Client: The target is a DUF952 domain-containing protein from Bacteroidota: MIYHLISEAAWNKQIHERVLKVPSLEVEGFIHCCTQQQIEGVLSRYFKGQTDLLVLAIDEHKLEAELRLEKSTNDELFPHVYGAINKGAILSVNRVGKQN

The starting nanobody, with both chains numbered sequentially, is: QVQLVESGGGSVQAGGSLRLSCAASGSISSISVVGWFRQAPGKEREGVAALGVKRGSAYYADSVKGRFTVSLDNAKNTVYLQMNSLKPEDTALYYCAAIRAGWFYYGSPNSFQYWGQGTQVTVSA

Predicted complex (target, then binder):
Amino acid sequence: MIYHLISEAAWNKQIHERVLKVPSLEVEGFIHCCTQQQIEGVLSRYFKGQTDLLVLAIDEHKLEAELRLEKSTNDELFPHVYGAINKGAILSVNRVGKQN
Amino acid sequence: QVQLVESGGGSVQAGGSLRLSCAASGSISSISVVGWFRQAPGKEREGVAALGVKRGSAYYADSVKGRFTVSLDNAKNTVYLQMNSLKPEDTALYYCAAIRAGWFYYGSPNSFQYWGQGTQVTVSA
Repeated sequence: MIYHLISEAAWNKQIHERVLKVPSLEVEGFIHCCTQQQIEGVLSRYFKGQTDLLVLAIDEHKLEAELRLEKSTNDELFPHVYGAINKGAILSVNRVGKQN
Repeated sequence: QVQLVESGGGSVQAGGSLRLSCAASGSISSISVVGWFRQAPGKEREGVAALGVKRGSAYYADSVKGRFTVSLDNAKNTVYLQMNSLKPEDTALYYCAAIRAGWFYYGSPNSFQYWGQGTQVTVSA
């Protein structure tokens, strides 16, 4: 199970699309994801104070795109999805509360 | 440390063009993404464009797509924002920003670690 954090606005713009695309796919060639243990670190580093966030739970076994574990922040391995995320791989969408 | 210095701001009439420059210096070899943000009075800072340094690929906000172009001159360590067909709603303070490594979320200034001082763009009707 891997996770992706996205604003509610960005998710709603694509609610009817077969796949999810985010700017990093165009700019870096992949979509940033994290493990469950990494979620809190990602929230505190990149999303502090943001109130409209969703957590997408993704089954990596259902991904159509290639998944790689690559070094990123703090020399930790992070899951990177090299392509758009098919909606069939997204198991759940949950709102993240604004907590400091 | 990375330093970013914007230039090229000014005043122009609607339909005109400006080119902004972002000169980077310091420990720049690990910079992965350079972005342009803007902030109009009374509004939140918003993402305008981003350029992946390795790929040379760019992303644009819908409001500027087709009018703005971002590019990189590696020899000068400078990123440009070419702004064409300018509109009064493009009036804002424009910032250059950079990220070394980390999570890239569209339009989020929190993803960017280094910031310039900003350069003013004013578009009159």

Consultant: All structures and effects here are computational predictions of the interface, not measurements.

Client: Does Gly52→Leu/Ser57→Leu/Gly102→Ile in the nanobody compromise recognition of the target?

Consultant: Yes, predicted recognition is compromised, and the starting design stays. Gly52 and Ser57 in CDR2 sit lightly against target Val27, while Gly102 in CDR3 skims target His32, Tyr46, Ser72 and Thr73. The variant has no reliable docking position. Larger side chains may crowd these spots, though no one swap can be blamed.

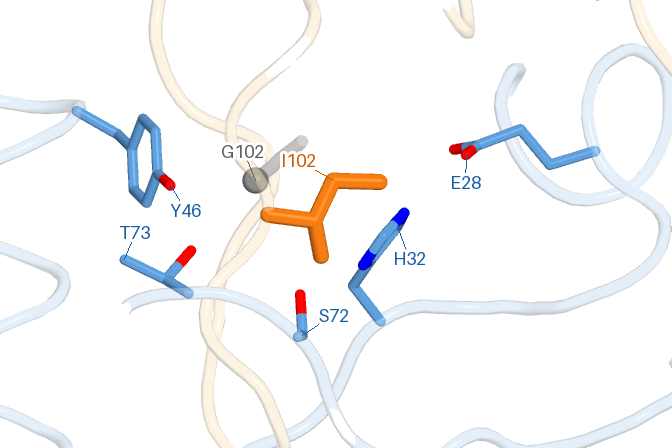
Gly102→Ile, overlaid on the earlier pose near target His32, Tyr46, Ser72 and Thr73, with the old side chain gray, the new orange and target residues blue. The close-ups each come from a single predicted structure, whose polar contacts are dashed; the text goes by what most predictions agree on, which may be fewer bonds.

Client: Is Arg55→Tyr an upgrade over the starting design?

Consultant: No, it's a predicted downgrade. Arg55 in CDR2 lies against target Glu28 and Gly29, and with tyrosine the complex becomes uncertain. A flexible, positive side chain probably suits this acidic stretch better than a neutral ring.

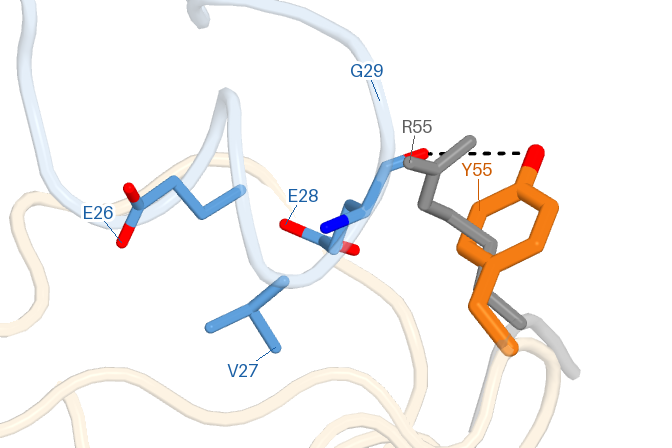
Arg55→Tyr beside target Glu26, Val27, Glu28 and Gly29.

Client: Tell me whether Arg100→Leu affects binding.

Consultant: It seems to: predicted binding improves greatly, making this the working design. Neither residue at this CDR3 position keeps steady contact with the target. However, the binder gains backbone hydrogen bonds from Gly102 to target Ser72 and from Phe104 to target His32, so I infer that the loop seats better.

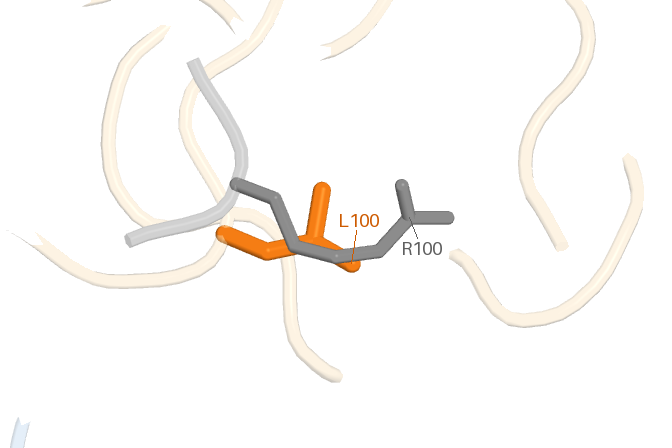
Arg100→Leu, with no target residue close enough to draw.

Client: Relative to the working design, is Val33→Ile/Ala101→Gly/Asn110→Leu tighter or looser?

Consultant: Much looser in the prediction, so we drop it. Ile33 in CDR1 keeps valine's contacts with target Val27 and Glu28. But Gly101 loses alanine's faint contacts, and Leu110 only grazes target Tyr46, where asparagine rested firmly. Hydrogen bonds from binder Arg55 to the target Glu26 backbone and from binder Tyr105 to target Gln50 also go. The swaps' separate effects are unknown.

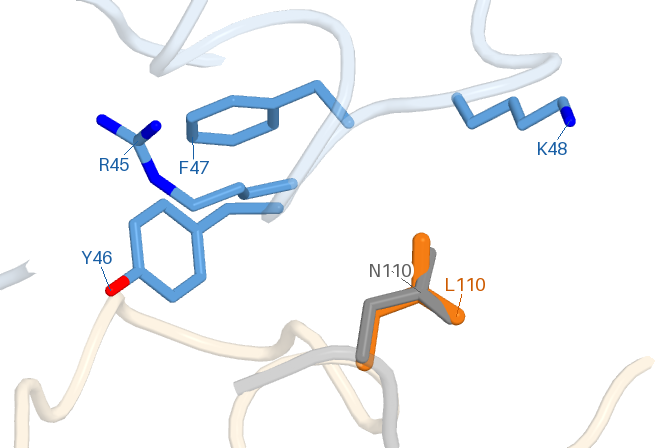
Asn110→Leu near target Arg45, Tyr46, Phe47 and Lys48.

Client: Would Lys54→Arg bind more weakly than the working design, or more strongly?

Consultant: More weakly, by prediction, so lysine stays. Both residues are positive, and neither holds the target from this CDR2 position. Binder Tyr105 loses its hydrogen bond to target Gln50, but the contacts offer no clear explanation.

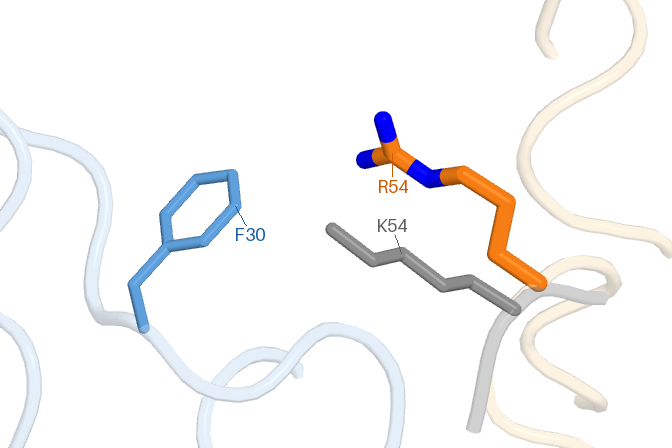
Lys54→Arg near target Phe30.

Client: Does Ser108→Asn/Asn110→Leu/Gln113→Asp compromise recognition?

Consultant: No, predicted recognition improves, and all these CDR3 swaps join the working design. Ser108 only brushed target Tyr46, whereas the longer Asn108 hydrogen-bonds to its backbone. Leu110 maintains the packing on that tyrosine, and Asp113 brings a negative charge near target Arg45, which glutamine didn't steadily reach. Any of these could help. The bond from binder Tyr105 to target Gln50 goes again, so it looks dispensable.

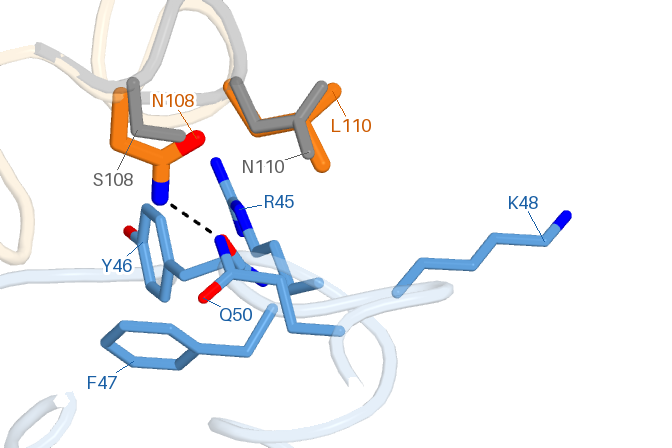
Ser108→Asn and Asn110→Leu near target Arg45, Tyr46, Phe47, Lys48 and Gln50.

Client: Is Tyr59→Arg/Tyr105→His/Ser111→Arg an upgrade?

Consultant: No, it's a large predicted downgrade, with no dependable binding arrangement, and we discard it. Tyr59 in CDR2 rested on target Pro23, Tyr105 touched target Phe47 and hydrogen-bonded to target Ser7, and Ser111 skimmed target Tyr46. Losing ring packing on proline could hurt, as could adding positive charge near the target's Arg45 and Lys48.

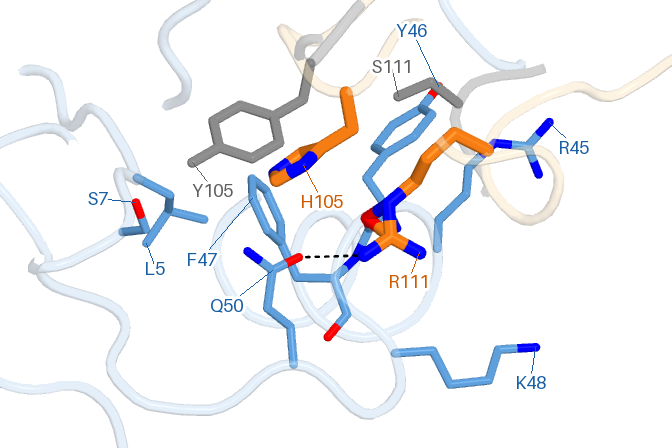
Tyr105→His and Ser111→Arg near target Ser7, Arg45, Tyr46 and Phe47.

Client: Tell me whether Leu110→Asp affects binding.

Consultant: It seems to: modelled binding weakens, so leucine stays. Aspartate still meets target Tyr46, but binder Gly102 loses its backbone bond to target Ser72. A carboxylate is probably a poorer partner for the aromatic ring, despite the positive target residues nearby.

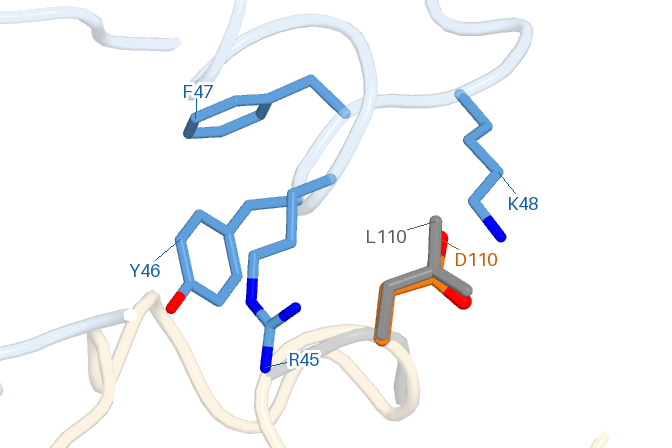
Leu110→Asp near target Arg45, Tyr46, Phe47 and Lys48.

Client: Is the Ser32→Phe variant tighter or looser?

Consultant: Far looser, as computed, and we keep serine. Both residues make only glancing contact with target Glu28. Yet binder Gly102 loses its bond to target Ser72, and binder Trp103 comes away from target Cys33 and Cys34. That suggests the bulky ring in CDR1 disturbs how CDR3 sits.

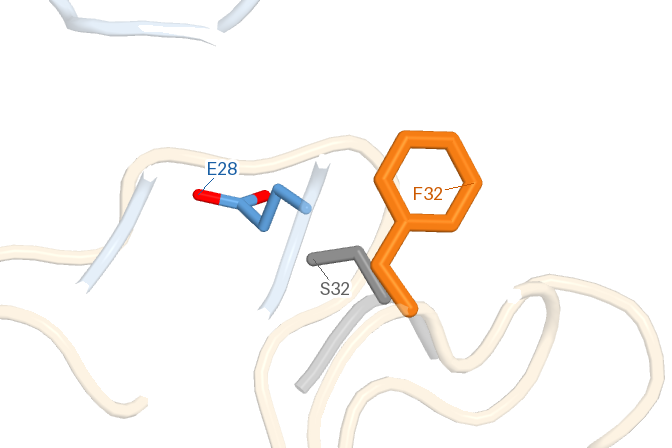
Ser32→Phe beside target Glu28.

Client: Would Ala50→Ile/Ala58→Met/Leu110→Gln bind more weakly or more strongly?

Consultant: Much more weakly, the prediction says, so none is kept. Both CDR2 alanines lay lightly against target Val27, and Leu110 packed on target Tyr46. The variant finds no convincing placement. Crowding in CDR2 and a more polar partner for the tyrosine are both possible causes.

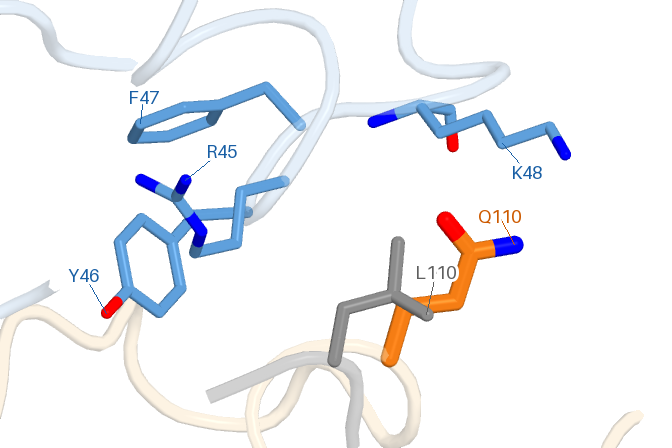
Leu110→Gln near target Arg45, Tyr46, Phe47 and Lys48.

Client: Does Gly52→Ala compromise recognition?

Consultant: Yes, predicted recognition suffers, so glycine stays. The added methyl packs on target Val27, and binder Arg55 and Ser57 gain hydrogen bonds to the nearby target backbone. However, Arg55 loses its bond to target Glu26 and its contact with target Gly29, while binder Val33 leaves target Glu28. Even a methyl seems to shift the fit, costing more than the new contacts return.

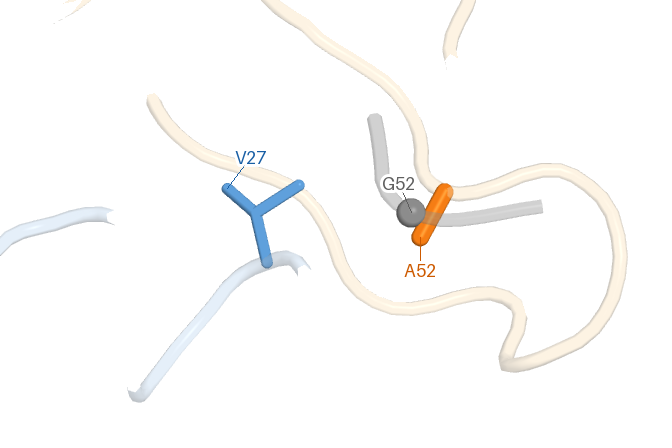
Gly52→Ala beside target Val27.

Client: Is Gly52→Leu/Ser57→Phe/Leu110→Phe an upgrade?

Consultant: No, it's a steep predicted downgrade, and we set it aside. Small residues bordering target Glu26 and Val27 become bulky, and a ring replaces the leucine on target Tyr46. No trustworthy complex emerges. This fits limited room at binder position 52, but the other swaps may contribute.

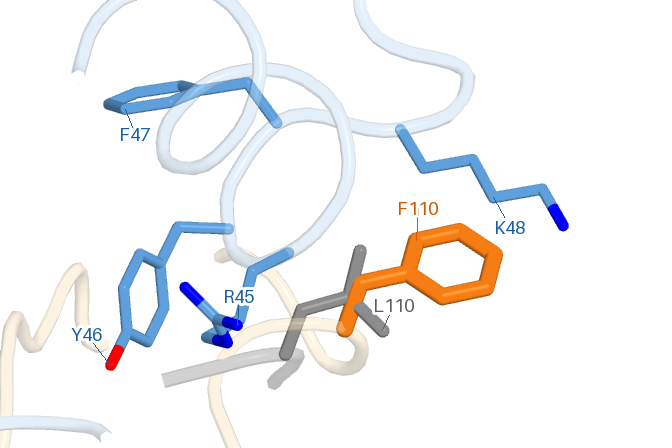
Leu110→Phe near target Arg45, Tyr46, Phe47 and Lys48.

Client: Tell me whether Ile99→Asn affects binding.

Consultant: It seems to: predicted binding improves markedly, and this becomes the working design. Neither residue steadily touches the target. The backbone bond to target Ser72 moves from binder Gly102 to Ala101, and binder Asp113 forms a salt bridge with target Arg45. A small polar residue at the base of CDR3 may let the loop settle more favorably.

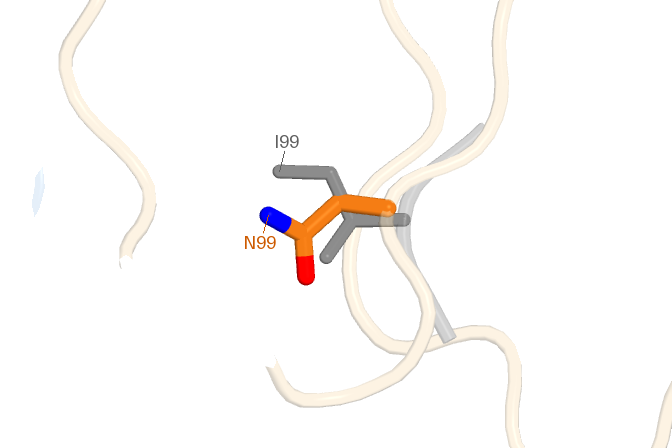
Ile99→Asn, with no target residue within drawing range.

Client: Is Asn99→Glu/Ala101→Gly/Leu110→Asn tighter or looser?

Consultant: Predicted to be much looser, so we leave it behind. Unlike asparagine, Glu99 puts a negative charge near target Glu28, which probably repels it. Gly101 lacks alanine's backbone bond to target Ser72, and binder Asp113 loses its salt bridge, although Asn110 still packs on target Tyr46. Repulsion is a plausible cause, but it isn't isolated here.

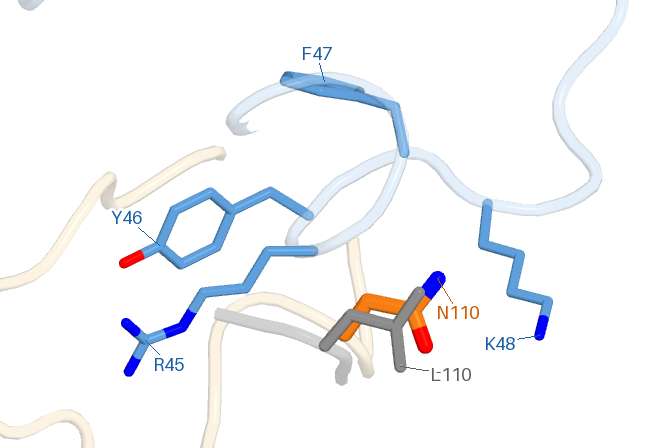
Leu110→Asn near target Arg45, Tyr46, Phe47 and Lys48.

Client: Would Lys54→Arg, on the current working design, bind more weakly or more strongly?

Consultant: Probably neither; predicted binding is roughly equal, and lysine stays. Again, neither residue has a lasting target contact. The earlier penalty apparently depends on the rest of the binder.

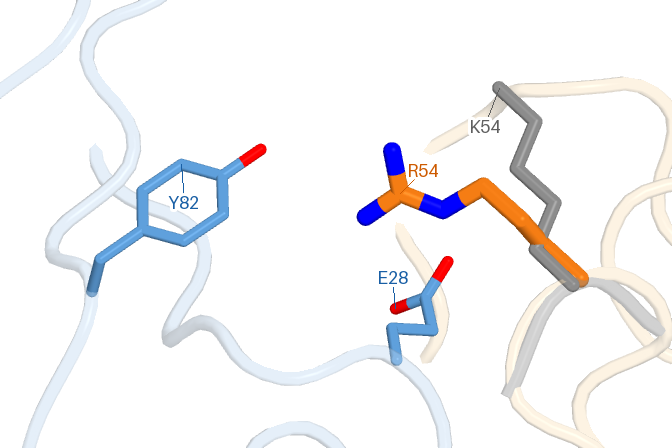
Lys54→Arg near target Glu28 and Tyr82.

Client: Does Ala101→Gly/Tyr105→Val/Tyr106→Phe compromise recognition?

Consultant: No, modelled recognition improves, and we carry all three forward. Gly101 keeps the bond to target Ser72, which needs only backbone. Val105 gives up tyrosine's hydrogen bonds to target Ser7 but still packs on target Phe47, and Phe106 stays on target Pro23. Nonpolar contact seems sufficient there, though the contacts don't explain the gain. Gly101 also appeared in two poorer designs, so its company matters.

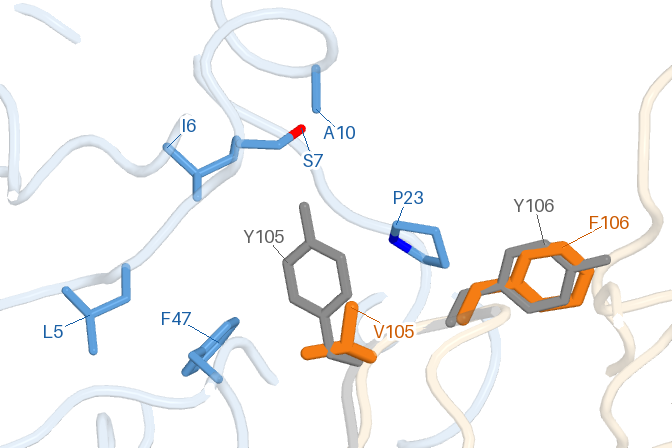
Tyr105→Val and Tyr106→Phe near target Leu5, Ser7, Pro23 and Phe47.

Client: Is Ser32→Lys/Asn99→Leu/Phe106→Tyr an upgrade?

Consultant: No, it's a computed downgrade, so the working design stands. Lys32 forms no salt bridge with target Glu28, losing even serine's light touch. Tyr106 packs on target Pro23 as phenylalanine did. Leu99 makes no steady contact, but the bond to target Ser72 returns from binder Gly101 to Gly102, as with Ile99. That hints that a hydrophobic residue at 99 favors the earlier loop arrangement.

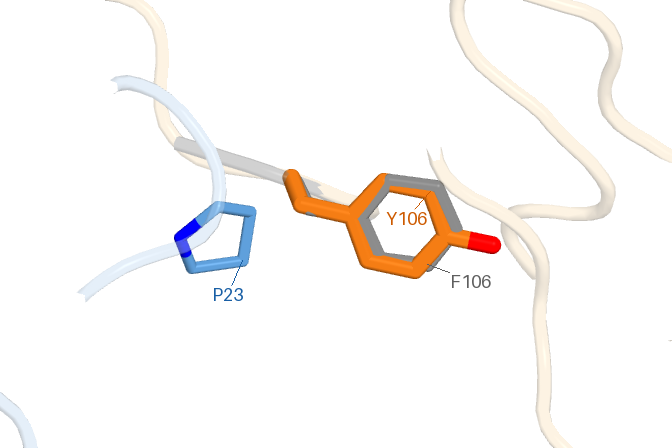
Phe106→Tyr beside target Pro23.

Client: Tell me whether Leu100→Val affects binding.

Consultant: It doesn't appear to in the prediction, and we keep leucine. Valine loses only a faint contact with target Thr73. The earlier gain here may therefore owe more to replacing arginine than to leucine's exact shape.

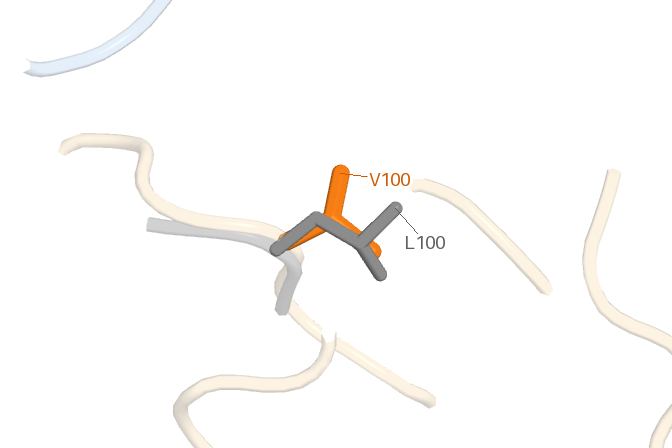
Leu100→Val, with no target residue near enough to show.

Client: Is Ser57→Met/Trp103→Lys/Asn108→Phe tighter or looser?

Consultant: Far looser by prediction, so it isn't kept. Lys103 retains tryptophan's backbone bond to target Tyr46 and its packing on target His32, Val42, Tyr46 and Phe47, but loses target Leu5, Cys33 and Cys34. Phe108 trades asparagine's hydrogen bond for packing on target Phe47 and Gln50. Met57 now rests on target Glu26, and binder Asp62 gains a salt bridge with target Lys13. I suspect these gains can't offset putting a slim, charged chain in a largely hydrophobic pocket, though the swaps aren't separated.

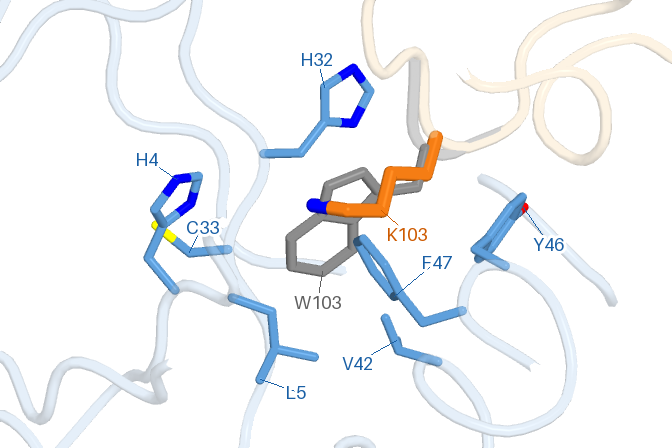
Trp103→Lys among target His4, Leu5, His32, Cys33, Val42, Tyr46 and Phe47.

Client: Which design is best overall?

Consultant: The one carrying Ile99→Asn/Arg100→Leu/Ala101→Gly/Tyr105→Val/Tyr106→Phe/Ser108→Asn/Asn110→Leu/Gln113→Asp, all in CDR3. It has a confidently modelled interface and is predicted to bind far better than the start.

Its sequence is: QVQLVESGGGSVQAGGSLRLSCAASGSISSISVVGWFRQAPGKEREGVAALGVKRGSAYYADSVKGRFTVSLDNAKNTVYLQMNSLKPEDTALYYCAANLGGWFVFGNPLSFDYWGQGTQVTVSA

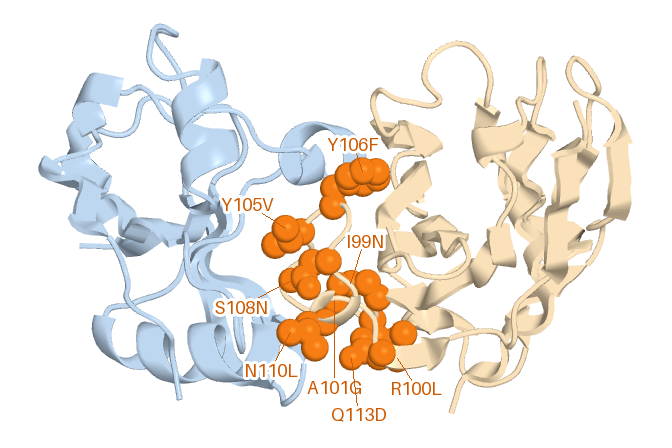
The final complex, with the target pale blue, the binder pale orange and side chains that differ from the start as orange spheres.

Client: What does this target want from a binder?

Consultant: The predictions favor a well-seated CDR3, with Trp103 filling the pocket lined by target Leu5, His32, Cys33, Cys34, Val42, Tyr46 and Phe47. The binder's backbone at 101, 103 and 104 hydrogen-bonds to target Ser72, Tyr46 and His32, respectively. Behind these contacts, the clearest gains come from polar asparagine at 99 and an aliphatic residue at 100.

Around that center, the favored design puts nonpolar Val105 on target Phe47, Leu110 on target Tyr46, and the rings of Tyr59 and Phe106 on target Pro23. Asn108's amide reaches the target Tyr46 backbone, and acidic Asp113 can pair with target Arg45. Binder Val33, Phe104 and positive Arg55 cover the target's Glu26 to Gly29 stretch.

The predictions argue against enlarging binder Gly52, bulk at 32, tyrosine at 55 and aspartate at 110. Less certainly, since these came with other swaps, they disfavor bulk at 50, 57, 58 and 102, glutamate at 99 and lysine in place of Trp103.